Student: The target is cytochrome c from a Xanthomonadales bacterium: MPLISPFRLRAQRLGLVAALLLASTSLAAQSVRPDQAIEYRQSVYQVILWNFQPLGAMARGRIPFDRTTFRRHAQRLANLSGHLLEGFPEGSDSGAETAAKAEIWENWADFESKMNDFRKASRELAVASRTEDFEALKTRFGAVGGTCKACHDSYKID

The starting antibody Fv is: VH: EVKLVESGGGLVKPGGSLKLSCAASGFTSKDYIMSWVRQTADKRLEWVASILGDTYAFYSGSVKGRFTISRDIARNILYLQMSSLRSEDTAMYYCARLPFLDDHEDHWGQGTLVTVSS VL: DVVVTQTPLSLPVSLGDQASISCRSSEVLDIFDFFSSREWYLQKPGQSPKLLIYKTSNRAPGVPDRFSGSGSGTDFTLKISRVEAEDLGVYYCFDSDLFHSKFGGGTKLEIK

Predicted structure:
């Protein structure tokens, strides 16, 4: 799995473009290949899952609640939630294997709204994890989960 | 003792509106997922809507856009505002606290009957 | 939308028989199964439904050990090892998450 291809390519060219700042802004806006966008969003999703699972295990009572661990994963989830939307540029419904439905780009306003619900719920969980009791944290974790399911039910291929 | 008491059911014409209430006692309902479940004459059960915390509402596809679940946290009351009612909305409407995450209890009211008929 | 198919619709038994009721969800559970809950309810005449099984196989408080639940993937099953008169009524499976909570069509457990 190529992990750094877009980053390495941009790093090499930034040194040459430092003297021509106007050109770099125009080019950056245009060029994400569909296969790279698909790989990006799938990778971000895997890291989200990695941090979501311990929260769920505590909330279901599979493992004991530990505030320090809960806060760490909730904070990471909130940070990661802001990185998904840019992985869905127009045209990235194809170009590599993907579970994303084409309806995402037909209904972009609704997709964006659902993504923003996820971001908001994730940020609220992270803030709450500092001080709120575990019953309140479970309610907020449930809200995050609901935003995940809402988007998946509309826009993810079964 | 947890207790849920529904009210507000009745006869209404198609296209009409009705607001159901559920008075909760014996627990602080804002800390739990609260739901409306309906049962039609053929005994089928249908989940209608749920509310989590203050602001997170979820709806079945059959009622989305027509029904609104809400709550008055201070009074411990759950509501279901029903609009654009259809004959297929005729049912006994239950207020319920159902299992969610590590909550494994169920609590149901006795139901309130809604009849949509011309 | 999720469809939950429950079989059989009617299950005549003699007291002391085993009984088995099956449900199939149209949706495959994703790797986040901690929001998914598969439940069984019994509704006796004139009463509200009452939980028997939650999270596929856990008995609710006060439910006798003759009731057991199992399942994997899209399928889940309720078994009653020895039916008693108090077990008669209509059984419903429930495949719940926050957005796609659906009841099965019901199974009437009845004598003969």
């Amino acid at each position: 799995m190529p992990l750094i291809s877009p980053f390495r390519l941009r790093a090499q060219r930034l040194g040459l473009v430092a003297a021509l700042l106007l050109a770099s802004t125009s080019l950056a806006a245009q060029s994400v290949r569909p296969d790279q966008a698909i790989e990006y969003r799938q990778s971000v999703y895997q890291v989200i899952l990695w941090n979501f699972q311990p929260l769920g295990a505590m909330a279901r009572g599979r493992i004991p609640f530990d505030r320090t661990t809960f806060r760490r994963h909730a904070q990471r989830l909130a940070n990661l939630s802001g990185h998904l939307l840019e992985g869905f540029p127009e045209g990235s419904d194809s170009g590599a294997e993907t579970a994303a439905k084409a309806e995402i780009w037909e209904n972009w306003a609704d997709f964006e709204s659902k993504m923003n619900d996820f971001r908001k719920a994730s940020r609220e969980l992270a803030v709450a994890s500092r001080t709120e009791d575990f019953e309140a944290l479970k309610t907020r974790f449930g809200a995050v989960g609901g935003t995940c399911k809402a988007c998946h039910d509309s826009y993810k291929i079964d | 003792e947890v207790k849920l008491v529904e009210s507000g059911g009745g006869l209404v014409k198609p296209g009409g509106s009705l607001k159901l209430s559920c008075a909760a006692s014996g627990f602080t309902s804002k800390d739990y997922i609260m739901s409306w479940v309906r049962q039609t004459a053929d005994k089928r059960l249908e989940w209608v809507a749920s509310i989590l915390g203050d602001t997170y509402a979820f709806y079945s596809g059959s009622v989305k856009g027509r029904f609104t679940i809400s709550r008055d946290i201070a009074r411990n009351i759950l509501y279901l505002q029903m609009s654009s009612l259809r004959s297929e909305d005729t049912a006994m409407y239950y207020c319920a606290r159902l299992p969610f995450l590590d909550d494994h209890e169920d609590h149901w009211g006795q139901g309130t009957l809604v009849t949509v008929s011309s | 939308d999720v469809v939950v198919t429950q079989t059989p619709l009617s299950l005549p038994v003699s007291l002391g028989d085993q009984a088995s009721i099956s449900c199939r969800s149209s949706e495959v559970l994703d790797i986040f199964d901690f929001f998914s809950s598969r439940e069984w309810y019994l509704q006796k005449p004139g009463q509200s439904p009452k939980l028997l099984i939650y999270k596929t196989s856990n008995r609710a408080p006060g439910v006798p050990d003759r009731f057991s639940g199992s399942g994997s993937g899209t399928d889940f099953t309720l078994k009653i090892s020895r039916v008693e008169a108090e077990d008669l009524g209509v059984y419903y499976c429930f495949d719940s998450d926050l957005f796609h909570s659906k009841f099965g069509g019901g199974t009437k457990l009845e004598i003969k």

What is the site like?

Tutor: It is mostly helical, with one side including Phe52, Gly56 and Arg60 and the other running from Glu135 to Asp153. Target residues take no prefix; H: and L: mark the binder's heavy and light chains, each numbered sequentially. All structures and binding changes here are computed, with no measurement to confirm them. The starting design has no reliable pose, and a candidate's substitutions carry forward only if it beats the best design so far.

Student: Is the candidate with L:F34L and L:N58D worse at binding than the start?

Tutor: No, it is predicted to be better, so both stay. A pose emerges with L:Leu34, in CDR-L1, against Phe52, Gln53 and Gly56, its backbone hydrogen-bonded to Arg60. L:Asp58 makes no lasting contact, but neither substitution can be credited alone.

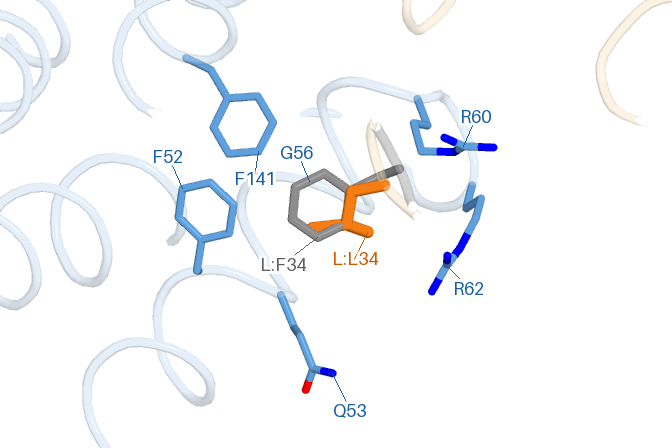
L:F34L, old side chain gray and new orange, with target Phe52, Gly56 and Arg60 in blue. Dashes in these pictures mark polar contacts in a single prediction; the text goes by what most predictions agree on, which may be fewer bonds.

Student: Predict the consequence of H:D103S and L:D30Q for target engagement.

Tutor: Probably stronger engagement, and both are kept. H:Ser103 now grazes Glu135 and Lys138, while L:Gln30 gives up a faint touch on Lys156. Elsewhere, the heavy chain gains packing on Gly61, Glu135 and Ala136, which may outweigh L:Ile31 leaving Leu49.

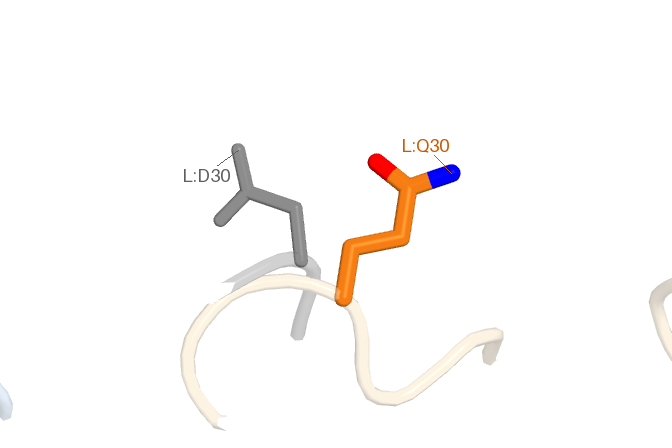
L:D30Q, with the old binder laid onto the new pose.

Student: Would H:D31L, L:F32L, L:L34I and L:D97L hurt how this binder sticks?

Tutor: Yes, they're predicted to hurt. The salt bridge from L:Asp97 to Lys149 disappears, and leucine cannot replace that charge pairing. H:Leu31 also loses Ala136, L:Leu32 loses Cys148 and L:Ile34 loses packing against Arg60, so the cost may be shared.

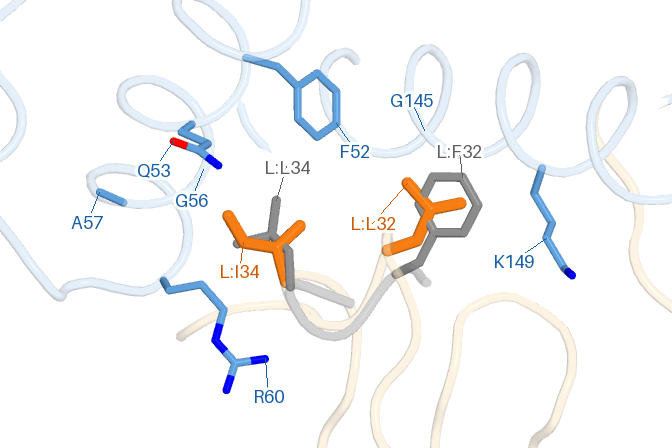
L:L34I and L:F32L with Phe52, Arg60 and Lys149.

Student: Do H:Y32Q, H:D54N, L:F32D and L:F99Y leave the target bound more firmly?

Tutor: No, less firmly in the model. L:Asp32 abandons the ring's contacts with Cys148 and Lys149, H:Gln32 loses Glu135, and L:Tyr99 keeps Lys149 but not Gly146. Position H:54 stays out of contact. Lost aromatic packing is a plausible cause.

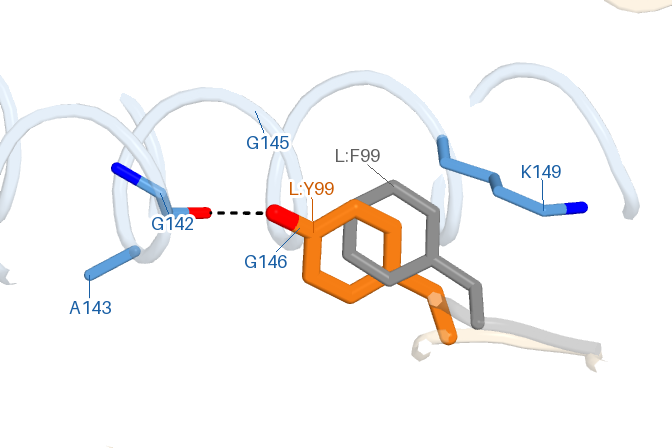
L:F99Y with Gly145, Gly146 and Lys149.

Student: Is binding impaired by H:L101F and L:L34P?

Tutor: Yes, severely, by prediction, and no credible pose remains. H:Leu101 normally rests on Ala59 and Lys138, where a ring might crowd. Proline might distort the loop where L:Leu34 meets Gly56, Arg60 and Phe141.

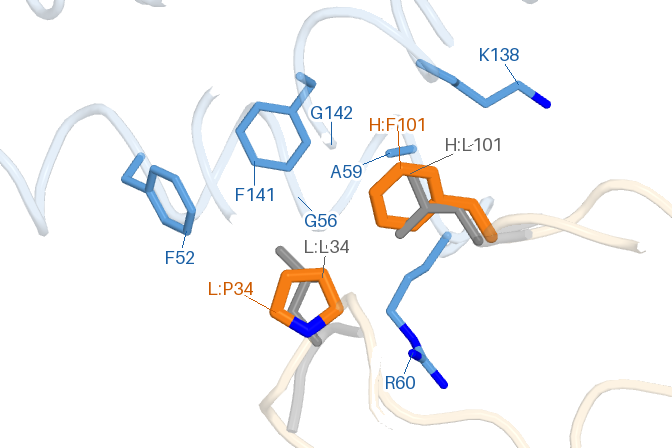
L:L34P and H:L101F with Ala59, Arg60, Lys138 and Phe141.

Student: Are H:M34V, H:G53L, L:S96N and L:L98M an upgrade?

Tutor: Yes, a predicted upgrade, and all carry forward. H:Leu53 settles against Thr139, which glycine only brushes, and L:Met98 newly reaches Gly142. The added nonpolar contact probably helps, as may packing gained elsewhere on Leu49 and Arg60. H:Val34 and L:Asn96 make no stable contact.

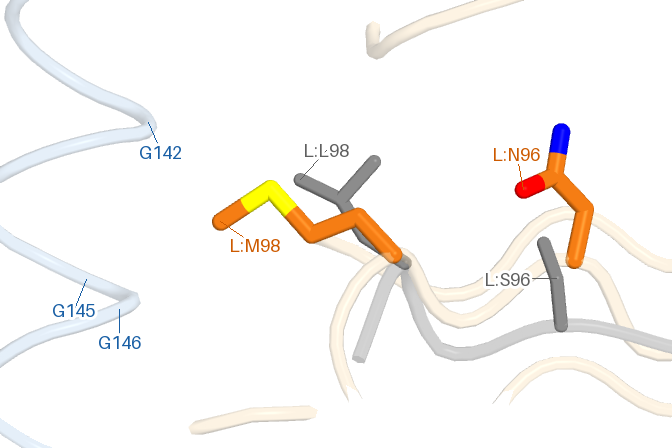
L:L98M and L:S96N with Gly142, Gly145 and Gly146.

Student: Is the candidate with H:T55K, H:D102G, L:D33S and L:L34F worse at binding than the best design so far?

Tutor: No, it is computed to be better and takes over. L:Phe34 keeps leucine's contacts and adds Gln53, Ala57 and Arg62, while the L:Ser33 backbone bonds to Arg60. H:Gly102 sheds a salt bridge to Lys138 and a backbone bond to Ala59, but also a like-charge approach to Glu135. The gains apparently prevail, even with H:Lys55 near the positive Lys120.

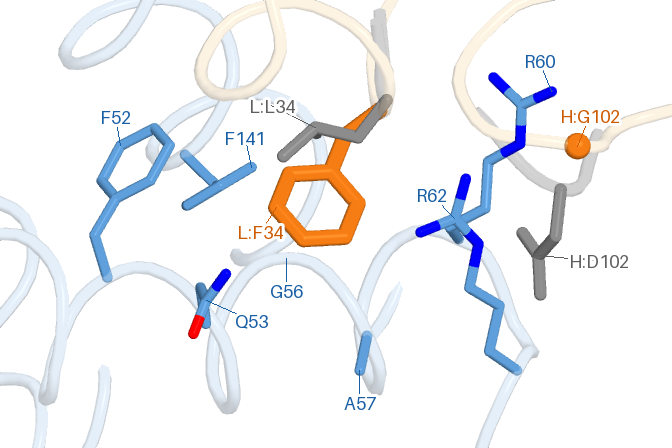
L:L34F and H:D102G with Phe52, Ala57, Arg60 and Arg62.

Student: What do L:F35I and L:K55R mean for engagement?

Tutor: Probably much weaker engagement. L:Phe35 spans Phe52, Phe141, Gly142 and Gly145, whereas isoleucine reaches only Phe141. Glycines leave a helix surface open, which likely suits a flat ring. L:Arg55 bonds to the Arg60 backbone but nears the positive Arg62, so it may share the blame.

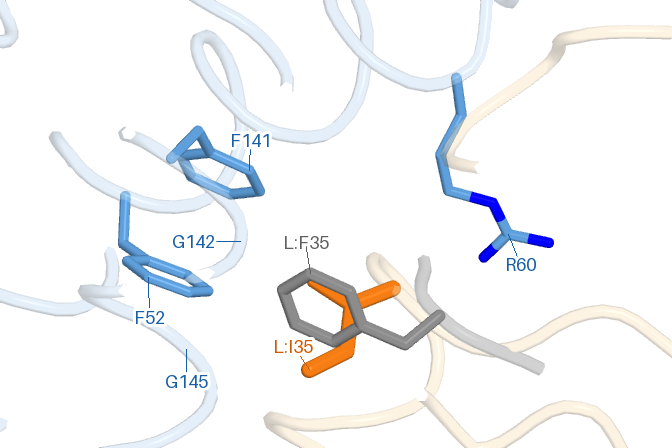
L:F35I with Phe52, Phe141, Gly142 and Gly145.

Student: Would H:F100E and L:F34Q hurt how it sticks?

Tutor: Yes, they're predicted to hurt badly. Of the ring's packing partners, L:Gln34 retains just Phe52 and Gly56. H:Glu100 loses light contacts with Lys138, Thr139 and Gly142. These flexible polar side chains seem to cover the surface poorly.

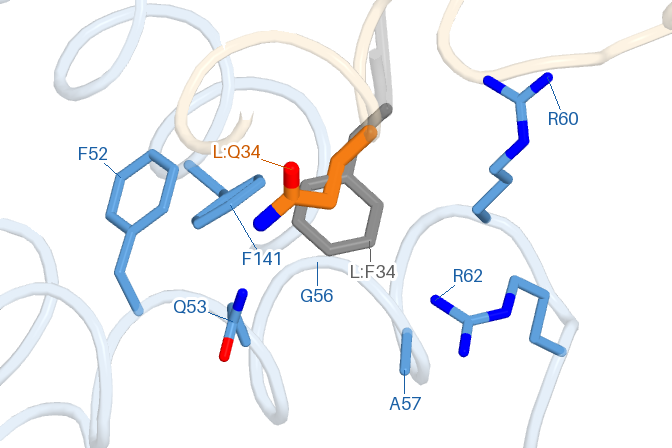
L:F34Q with Phe52, Gly56 and Phe141.

Student: I'm curious whether H:D31T and L:S36K leave the target bound more firmly.

Tutor: No, about as firmly in the model, so neither is kept. H:Thr31 loses Ala136 and Thr139, suggesting those contacts are dispensable here. L:Lys36 preserves the bond to Arg60, which uses its backbone.

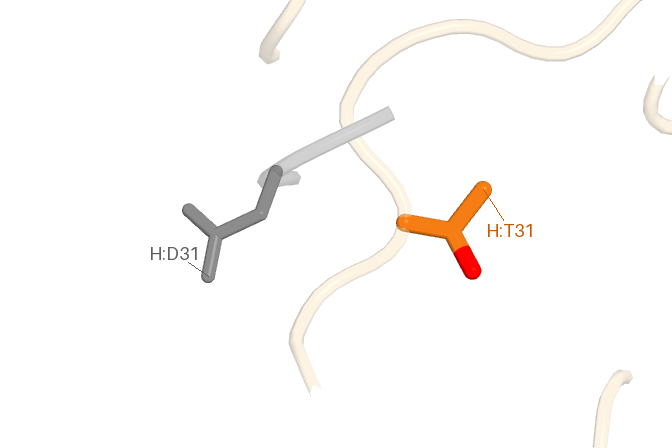
H:D31T, with the old binder laid onto the new pose.

Student: Is binding impaired by H:I33L, L:Q30D, L:F34L and L:H100S?

Tutor: No, predicted binding is roughly preserved, and the best design so far stands. L:Leu34 loses Gln53, Ala57 and Arg62, faint contacts at L:30 and L:100 vanish, and H:33 still makes none. The contacts don't explain why this costs so little.

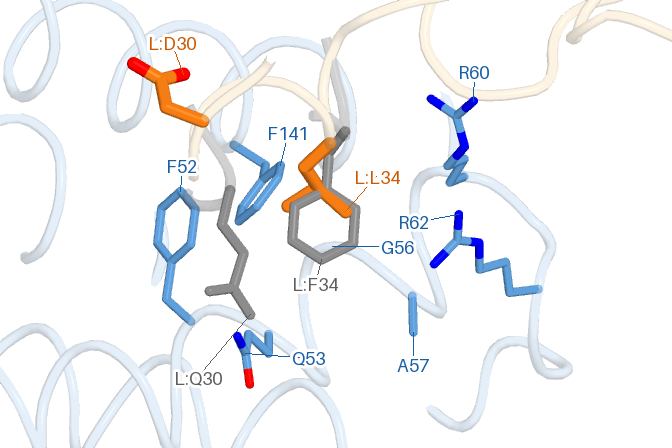
L:F34L and L:Q30D with Gln53, Ala57 and Arg62.

Student: Is L:F34L with L:S37E an upgrade?

Tutor: No, a predicted downgrade. L:Glu37 gains a salt bridge to Arg60, but L:Leu34 now rests only against Phe52 and Arg60, and L:Lys55 stops packing on Arg60. Since leucine is tolerated in other combinations, the glutamate or the pairing may be responsible.

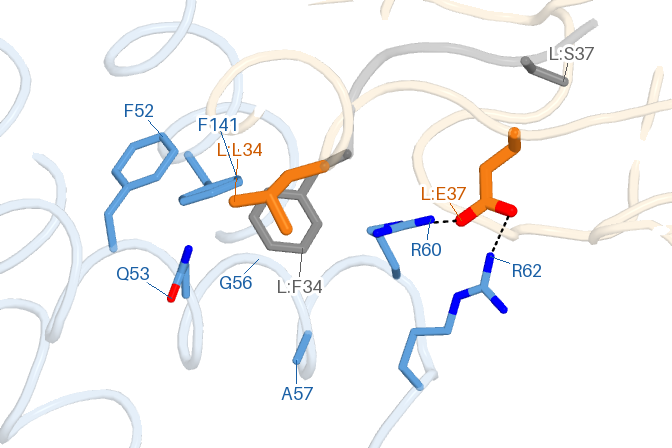
L:F34L and L:S37E with Phe52, Arg60 and Phe141.

Student: Is the candidate with H:Y32N, H:K55D, L:L29P and L:S36E worse at binding?

Tutor: No, it is predicted to be better, and all are adopted. H:Asn32 sits against Thr139, which tyrosine only skims, and H:Asp55 removes the positive charge near Lys120. Either could help. L:Glu36 keeps the backbone bond to Arg60, and L:29 remains out of contact.

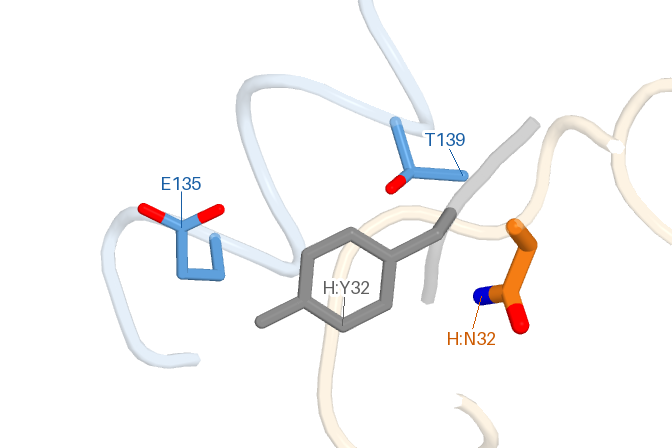
H:Y32N with Glu135 and Thr139.

Student: Predict how L:Q30N, L:F34L, L:E36S and L:H100S affect engagement.

Tutor: Probably weaker engagement. The hydrogen bond from L:His100 to Asp153 goes, and packing at L:34 shrinks to Phe52 and Gly56. That bond is absent before the earlier L:H100S candidate, perhaps explaining the different outcome. L:Asn30 loses a slight touch on Gln53, while L:Ser36 still bonds to Arg60.

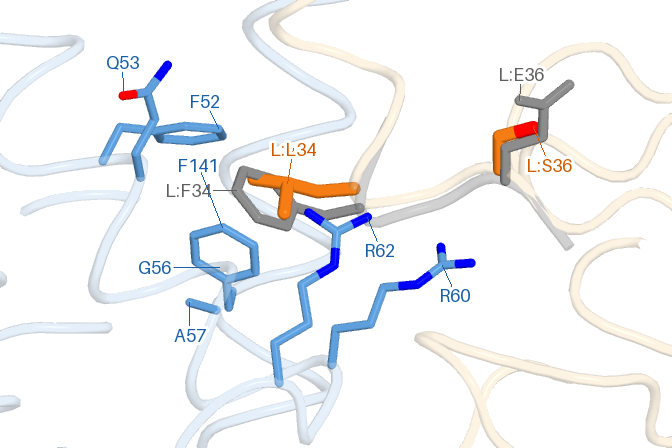
L:F34L and L:E36S with Phe52, Gly56 and Arg60.

Student: Would H:Y56L, H:G102D, L:I31V and L:S33Y hurt its grip?

Tutor: Yes, they're expected to hurt. L:Tyr33 reaches Cys148, Lys149 and His152, but L:Phe32 loses those same partners, so one ring seems merely to displace another. L:Val31 loses Leu49 and Phe52, and H:Leu56 trades Ala143 and Thr147 for Gly146. H:Asp102 regains its backbone bond to Ala59, evidently without compensating.

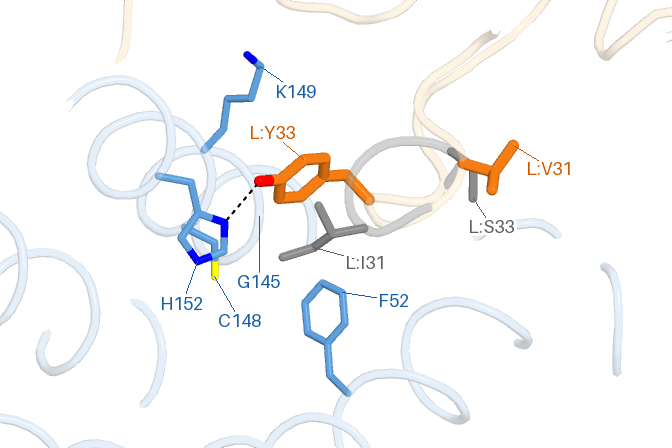
L:S33Y and L:I31V with Phe52, Cys148, Lys149 and His152, the old binder laid onto the new pose.

Student: Do H:Y56D and L:S33R leave the target held more firmly?

Tutor: No, far less firmly by prediction, with no dependable pose to inspect. Aspartate presumably cannot match the packing of H:Tyr56 on Ala143 and Thr147, and arginine might be repelled where L:Ser33 bonds to Arg60.

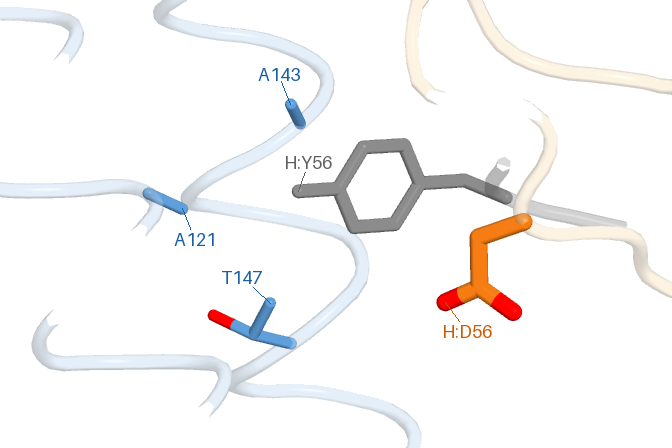
H:Y56D with Ala121, Ala143 and Thr147, the variant laid onto the earlier pose.

Student: Is binding impaired by H:L101P and L:F99M?

Tutor: Yes, greatly, in the prediction, and the binder cannot be placed reliably. Proline may disrupt the fit of H:Leu101 against Ala59, Lys138 and Phe141, while methionine lacks the flat face that L:Phe99 lays across Gly145, Gly146 and Lys149.

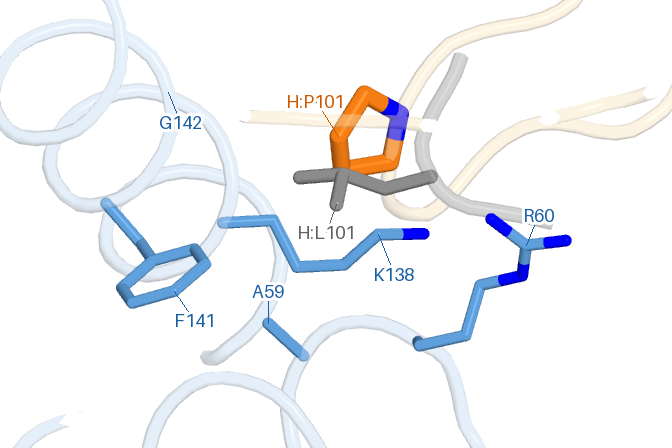
H:L101P with Ala59, Lys138 and Phe141, the variant laid onto the earlier pose.

Student: Which design is best overall?

Tutor: The one completed by H:Y32N, H:K55D, L:L29P and L:S36E. It has a confidently modelled interface and is predicted to bind far better than the start: VH: EVKLVESGGGLVKPGGSLKLSCAASGFTSKDNIVSWVRQTADKRLEWVASILLDDYAFYSGSVKGRFTISRDIARNILYLQMSSLRSEDTAMYYCARLPFLGSHEDHWGQGTLVTVSS VL: DVVVTQTPLSLPVSLGDQASISCRSSEVPQIFSFFESREWYLQKPGQSPKLLIYKTSDRAPGVPDRFSGSGSGTDFTLKISRVEAEDLGVYYCFDNDMFHSKFGGGTKLEIK

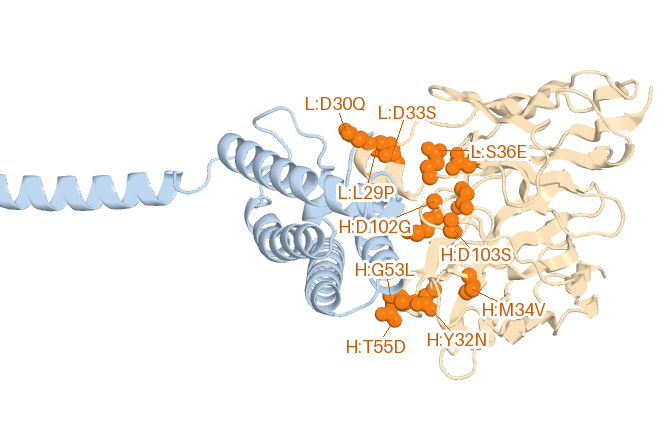
The final complex, target pale blue and binder pale orange, with side chains that differ from the start as orange spheres.

Student: What does this target want from a binder?

Tutor: The predictions favor broad nonpolar coverage of its helices, though grouped substitutions leave individual roles inferred. Aromatic rings carry much of it: L:Phe35 and L:Phe99 over the glycine-rich stretch, L:Phe32 at Cys148 and Lys149, and H:Tyr56 at Ala143 and Thr147. At L:34, phenylalanine covers the most, but leucine works in some combinations.

They also favor flexible nonpolar side chains at H:53, H:101, L:31 and L:98, backbone hydrogen bonds from CDR-L1 to Arg60, and L:His100 as a partner for Asp153. They disfavor proline at L:34 or H:101, replacing the central rings with polar side chains, and probably extra positive charge at L:33. A new salt bridge or ring contact is a doubtful bargain if existing packing is lost with it.